# Reshaping a nanobody against an Onchocercidae C-type lectin domain

The site on this target, a C-type lectin domain-containing protein from Onchocercidae, posed a mixed chemical problem. A helix bearing aromatic and small nonpolar side chains lay beside loops rich in glycine and glutamate, so a binder had to accommodate greasy surface, exposed backbone and negative charge at once.

Target sequence: MRFLESENISAVKYERMCVEEDAHLVSIHSETENAFVYGLAGCERVFIGLRGQTSDRFGWLDGSRVDFKNFFPGFPLGTQYCAYMSGESMFWYTDSCFTKGCAVCKKVN

Starting nanobody: QVQLQESGGGLVQPGGSLRLSCAASGDFLSIFYVGWYRQAPGHQRELVAVKTTDGVIYYTESVKGRFTISRDNARKMVYLQMNSLKPEDTAVYYCNARRKPSDGSFGPWDKYWGQGTQVTVSS

Every structure and outcome here reflects a computed view of the interface rather than a laboratory measurement. Numbering runs sequentially along each chain, without an antibody scheme. Each candidate was built on and compared with the parent, the best design up to that point.

## F32N, T53V and R98K

Binder Phe32 rested against target Glu88, Thr53 had no steady contact, and Arg98 hydrogen-bonded to the target backbone at Gly39 and Ala41. Once these swaps were introduced, the predicted interaction weakened, and the parent stayed. The candidate could not be placed reliably, leaving the cause unclear.

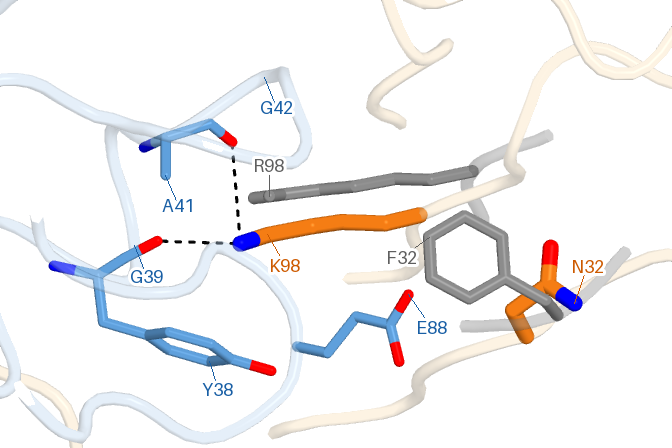
R98K and F32N near target Gly39, Ala41 and Glu88, with old side chains gray, new ones orange and target residues blue. Only one of the repeated predictions is pictured each time, with dashes for its possible hydrogen bonds; the text follows the consensus of the predictions, so the two can differ.

## R98K, P108F and W109F

In CDR3, Arg98 bonded to target backbone and Pro108 grazed target Glu5, Gly42 and Cys43. Binder Trp109 covered target Gly42 to Glu44, Gly87 and Glu88. These swaps yielded a tighter predicted binder, which became the parent.

Lys98 added a bond to the backbone of target Tyr38, and Phe108 lay against target Glu5, Ser6 and Cys43. Phe109 kept its predecessor's backbone bond to target Gly42. Fuller packing and the extra bond may both have helped.

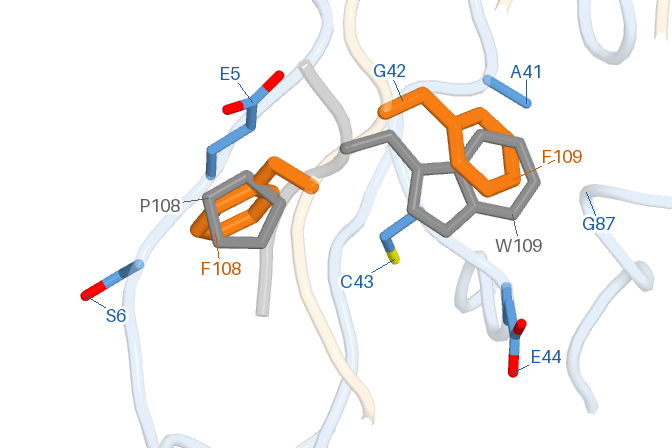
W109F and P108F beside target Glu5, Ser6 and Ala41 to Glu44.

## Y33F, F106Y and F109W

Binder Tyr33 touched target Tyr38, Phe106 met target Cys43, Arg45 and Gly101, and Phe109 covered target Ala41 to Glu44 and Gly87. Judged against the parent, this candidate's modelled hold was about the same, so it was not kept.

Phe33 and Trp109 preserved the main contacts, while Tyr106 only brushed target Gly101. This suggested that the Tyr33 hydroxyl and the packing at binder position 106 contributed little.

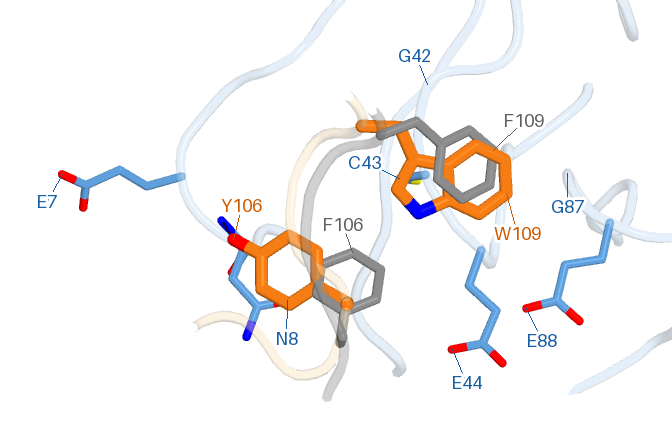
F109W and F106Y near target Glu7, Gly42 to Glu44 and Glu88.

## D54N, Y58T and K100R

Binder Asp54 sat near the like-charged target Glu88, with which binder Lys100 formed a salt bridge. Tyr58 leaned on target Ala35 and Met90. Introducing these swaps gave much looser predicted binding, and the parent stood. No dependable pose emerged, so loss of the tyrosine ring was only one possible cause.

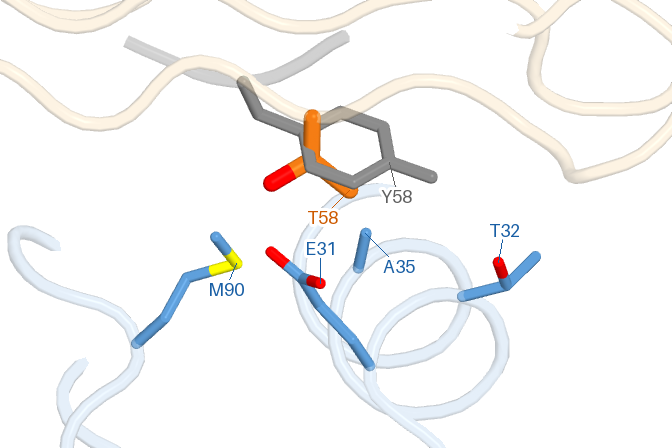
Y58T beside target Glu31, Thr32, Ala35 and Met90.

## P101R and G104S

Neither Pro101 nor Gly104 in CDR3 touched the target consistently. With both swaps made, the parent was outperformed in the prediction, and this candidate replaced it.

Arg101 formed a salt bridge with target Glu5, and binder Gly107 gained a backbone bond to target Glu44. Ser104 made no steady contact. Charge pairing plausibly helped, though either swap could have reshaped the loop.

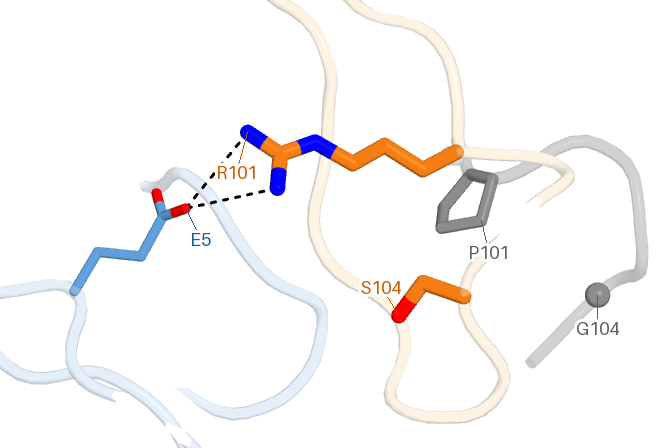
P101R and G104S with target Glu5.

## Y58R and F106N

Binder Tyr58 contacted target Ala35 and Met90, while Phe106 now lay against the target's Lys100 and Gly101. The predicted affinity conferred by these swaps trailed far behind that of the parent, which was retained.

Arg58 kept both contacts and paired with target Glu31, but Asn106 merely grazed target Glu7, and binder Phe32 and Val56 lost their packing. The new salt bridge apparently could not compensate.

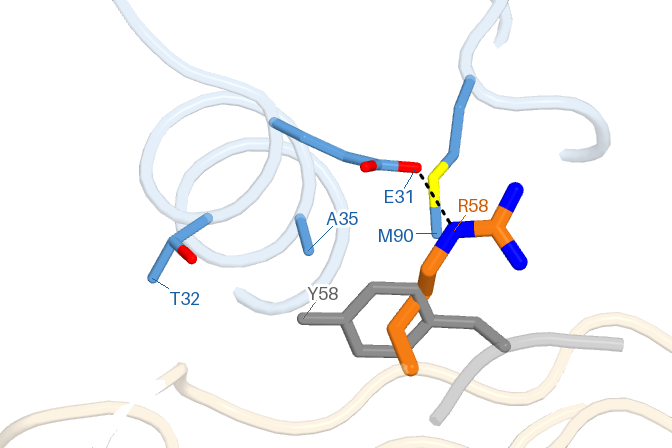
Y58R among target Glu31, Ala35 and Met90.

## K100R, F108W and K111R

Binder Lys100 paired with target Glu88, Phe108 touched target Glu5 and Cys43, and Lys111 bonded to the backbone of target Leu40. Once the swaps were in, the computed interaction persisted essentially unaltered, and the parent remained.

Arg100 kept its salt bridge and Trp108 covered more surface. Arg111 paired with target Glu5 as binder Arg101 let go of it, so one charge pair may simply have replaced another.

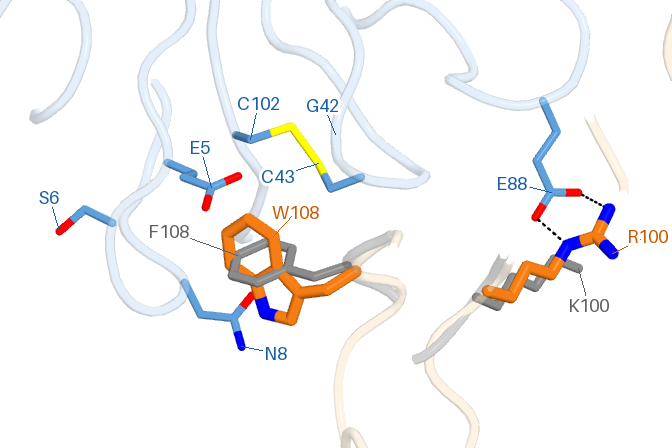
F108W and K100R near target Glu5, Cys43, Glu88 and Cys102.

## V56K, K98S and F106E

Binder Val56 touched target Ser89, Lys98 bonded to the target backbone at Tyr38, Gly39 and Ala41, and Phe106 met target Lys100 and Gly101. These swaps yielded a far looser predicted binder, which was dropped. Its placement was uncertain, but serine was probably too short to reproduce the lysine's bonds.

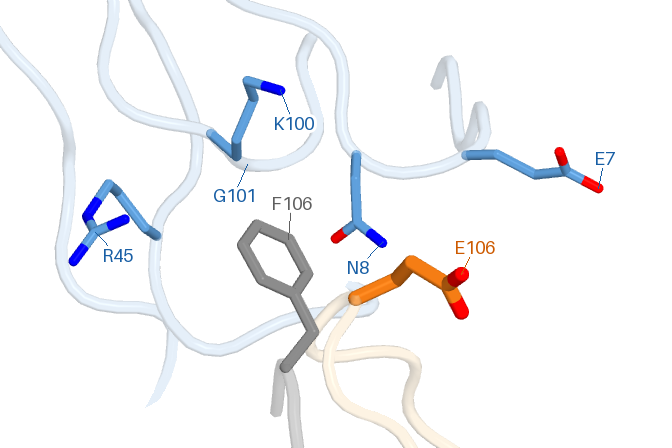
F106E, overlaid on the parent's pose, near target Glu7, Arg45 and Lys100.

## V50D, F108N and F109Y

Binder Val50 sat against target Tyr38, while Phe108 and Phe109 covered the surface around target Cys43. Compared with the parent's, this candidate's predicted hold was far looser, and it was discarded. No trustworthy pose showed why, though putting polar groups into three nonpolar packing positions was likely costly.

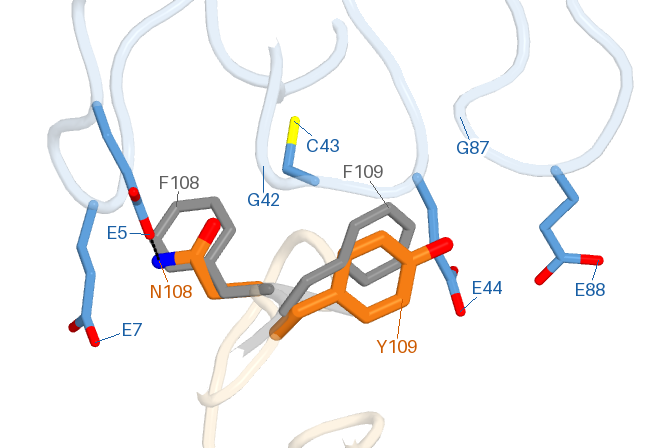
F109Y and F108N near target Glu5, Gly42 to Glu44 and Gly87.

## Y33W and F106G

Binder Tyr33 rested on target Tyr38, and Phe106 on target Lys100 and Gly101. Introducing the pair gave tighter predicted binding, and both swaps were carried forward.

Trp33 both packed against target Tyr38 and hydrogen-bonded to it, while framework Gln44 picked up target Phe36. Gly106 had no steady contact. The indole's broad ring and NH donor may have suited the tyrosine, although glycine could also have relaxed CDR3.

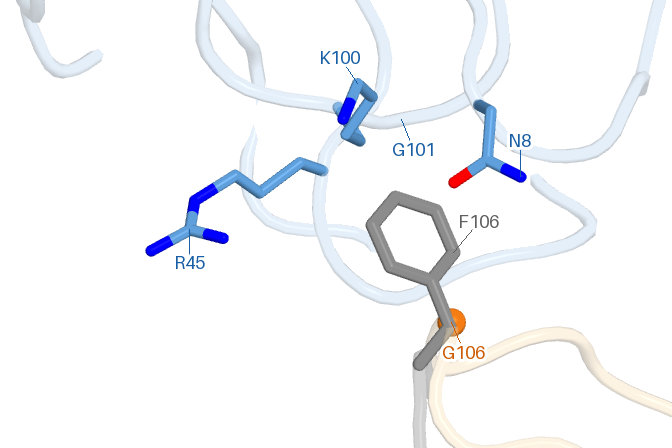
F106G near target Asn8, Arg45, Lys100 and Gly101.

## D54Y and Y58H

In CDR2, Asp54 lay near target Glu88 and Tyr58 spanned target Ala35 and Met90. When these swaps went ahead, the parent remained the better predicted binder.

Tyr54 scarcely reached target Glu88, His58 kept only target Met90, and binder Gln44 and Val56 lost contacts. Reduced packing seemingly outweighed any relief of charge repulsion.

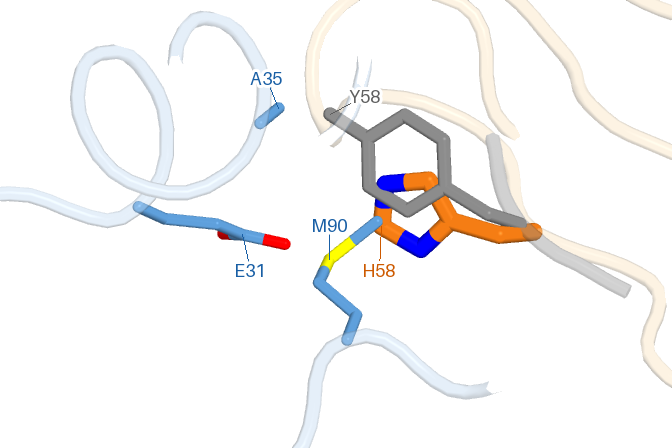
Y58H beside target Glu31, Ala35 and Met90.

## F32L and G107V

Binder Phe32 touched target Glu88, and Gly107 shared a backbone bond with target Glu44. The resulting computed affinity fell far below the parent's, so neither swap was kept.

Val107 retained the bond and touched target Cys43, but Leu32 lost steady contact. Binder Trp33 left target Tyr38 for Glu88, and binder Tyr37 lost its bond to target Gly39. A disturbed grip on the helix was the likely cost.

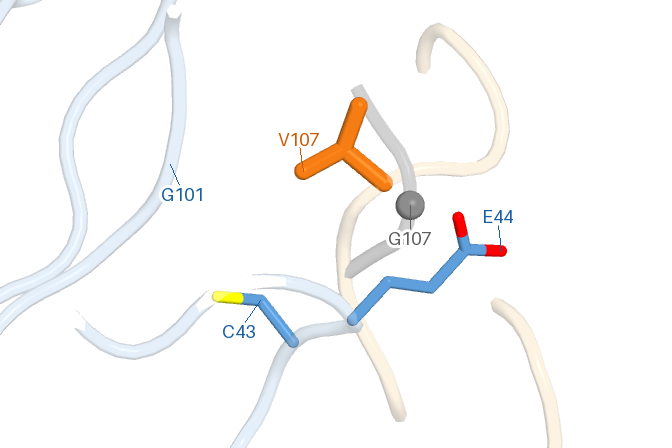
G107V beside target Cys43, Glu44 and Gly101.

## W33I and F109Y

Binder Trp33 held target Tyr38, and Phe109 covered target Gly42 to Glu44 and Gly87. Once both were swapped, the modelled interaction weakened, and the parent stayed.

Tyr109 reproduced the old contacts, but Ile33 met target Glu88 instead of Tyr38. Binder Tyr37 and Lys98 both lost bonds to target Gly39, suggesting that an aromatic ring at position 33 helped seat the nanobody.

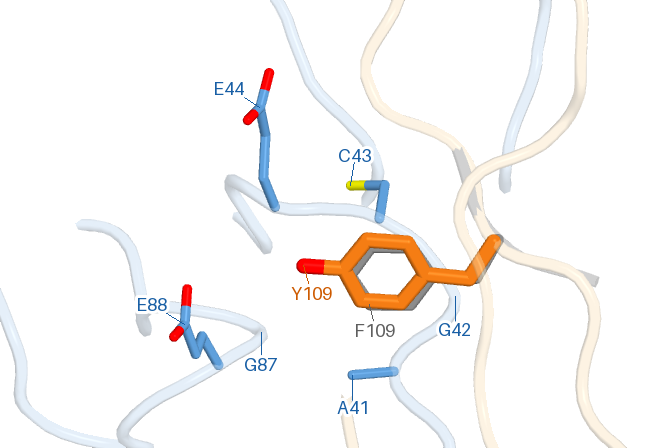
F109Y against target Ala41 to Glu44, Gly87 and Glu88.

## V50R and F108W

Binder Val50 abutted target Tyr38, and Phe108 touched target Glu5, Glu7 and Cys43. Applied to the parent, these swaps yielded a much looser predicted binder and were dropped.

Arg50 bonded to target Tyr38 and the Glu88 backbone, while binder Trp33 and Phe32 lost their former partners. Trp108 stayed on target Glu5 and Cys43. As it had been tolerated earlier, crowding by arginine seemed the likelier cause.

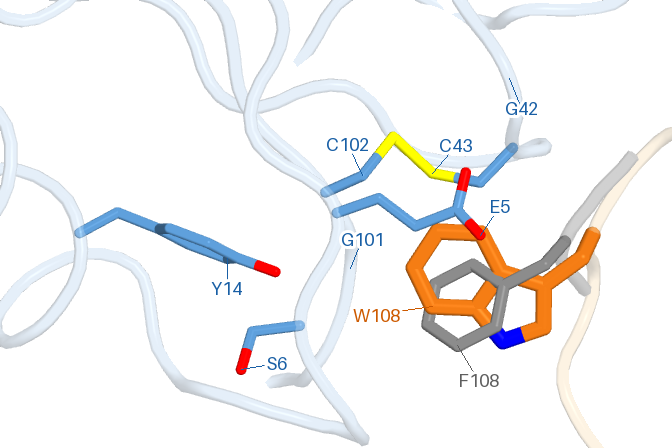
F108W near target Glu5, Gly42, Cys43 and Cys102.

## Y58S, R101G and G107L

Binder Tyr58 lay on target Ala35 and Met90, Arg101 paired with target Glu5, and Gly107 bonded to target Glu44. Against the parent, the candidate's expected hold was far looser, and it was set aside. Its pose was unresolved, but removing both a ring and a salt bridge plausibly contributed.

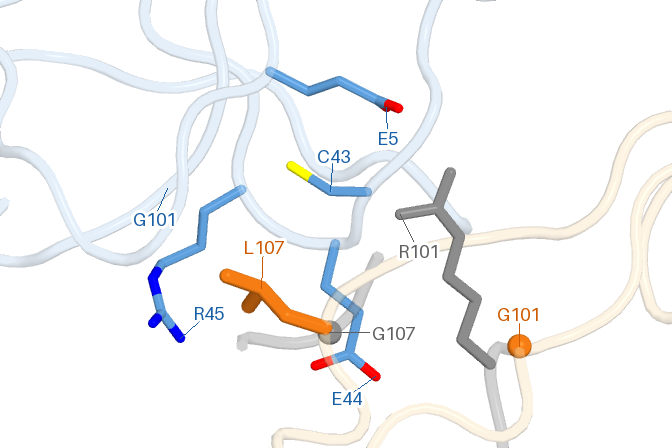
G107L and R101G near target Glu5, Cys43 and Glu44.

## D54N, G107S and F109R

Binder Asp54 neighbored target Glu88, while Gly107 and Phe109 made backbone bonds to target Glu44 and Gly42, respectively. Introducing these swaps gave much looser computed binding, leaving the parent in place. There was no reliable pose to interpret, though arginine may have replaced the phenyl ring's packing poorly.

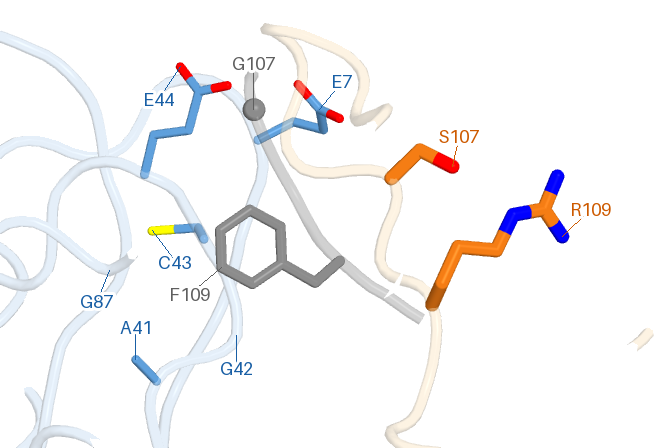
F109R and G107S, overlaid on the parent's pose, near target Ala41 to Glu44.

## W33Y and G107L

Binder Trp33 packed and hydrogen-bonded with target Tyr38, and Gly107 bonded to target Glu44. With these swaps made, the parent was still the better predicted binder and was kept.

Tyr33 retained packing without the hydrogen bond, Leu107 kept its backbone bond, and binder Gln44 lost target Phe36. This fitted a preference for tryptophan, although leucine may also have strained the loop.

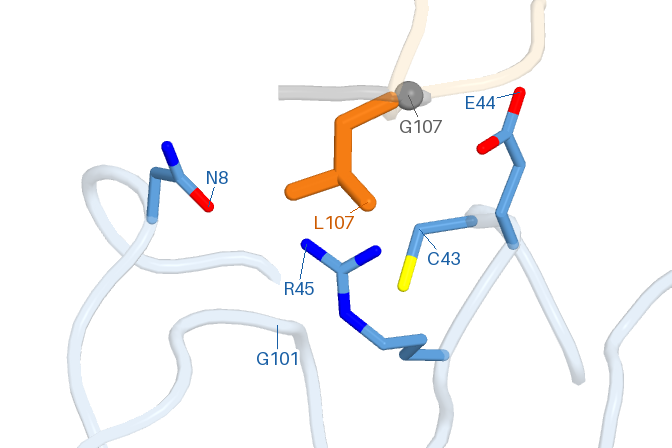
G107L near target Cys43, Glu44, Arg45 and Gly101.

## The final design and what the target favored

The best design carried Y33W, R98K, P101R, G104S, F106G, P108F and W109F. Its predicted binding was far better than that of the starting nanobody, with moderate confidence in the modelled interface.

Final sequence: QVQLQESGGGLVQPGGSLRLSCAASGDFLSIFWVGWYRQAPGHQRELVAVKTTDGVIYYTESVKGRFTISRDNARKMVYLQMNSLKPEDTAVYYCNAKRKRSDSSGGFFDKYWGQGTQVTVSS

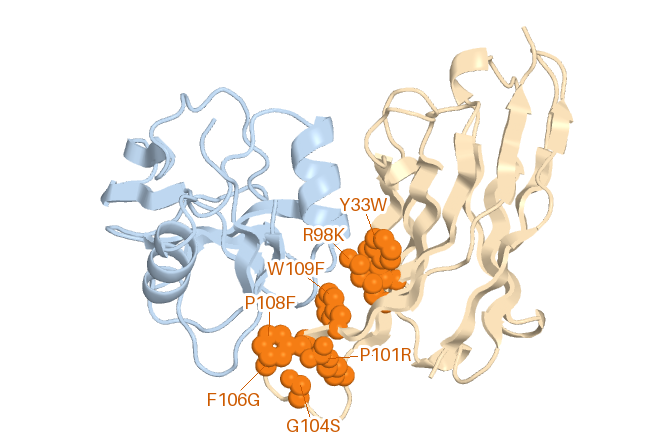
The final complex, with the target pale blue, the binder pale orange and side chains changed from the start as orange spheres.

Because swaps always came in groups, preferences at single positions remained inferences. Around the target helix, the predictions favored binder Trp33 and a compact, nonpolar Val50 against target Tyr38, with binder Tyr58 across target Ala35 and Met90 and binder Phe32 on nearby target Glu88. The binder's hydrogen-bond donors Tyr37, Lys98 and Lys111 served the exposed target backbone from Tyr38 to Ala41.

Over the loops, they favored an aromatic ring at binder position 108, phenylalanine or tryptophan at 109, and glycine at 107. Positive side chains at binder positions 100 and 101 met target Glu88 and Glu5, while binder position 106 needed no side chain.

The predictions disfavored candidates that put charge at binder position 50, replaced its Phe32, Tyr58 or Gly107, shortened Lys98, or removed the ring at 33 or 109. Added polar contacts brought no predicted gain when they displaced existing ones.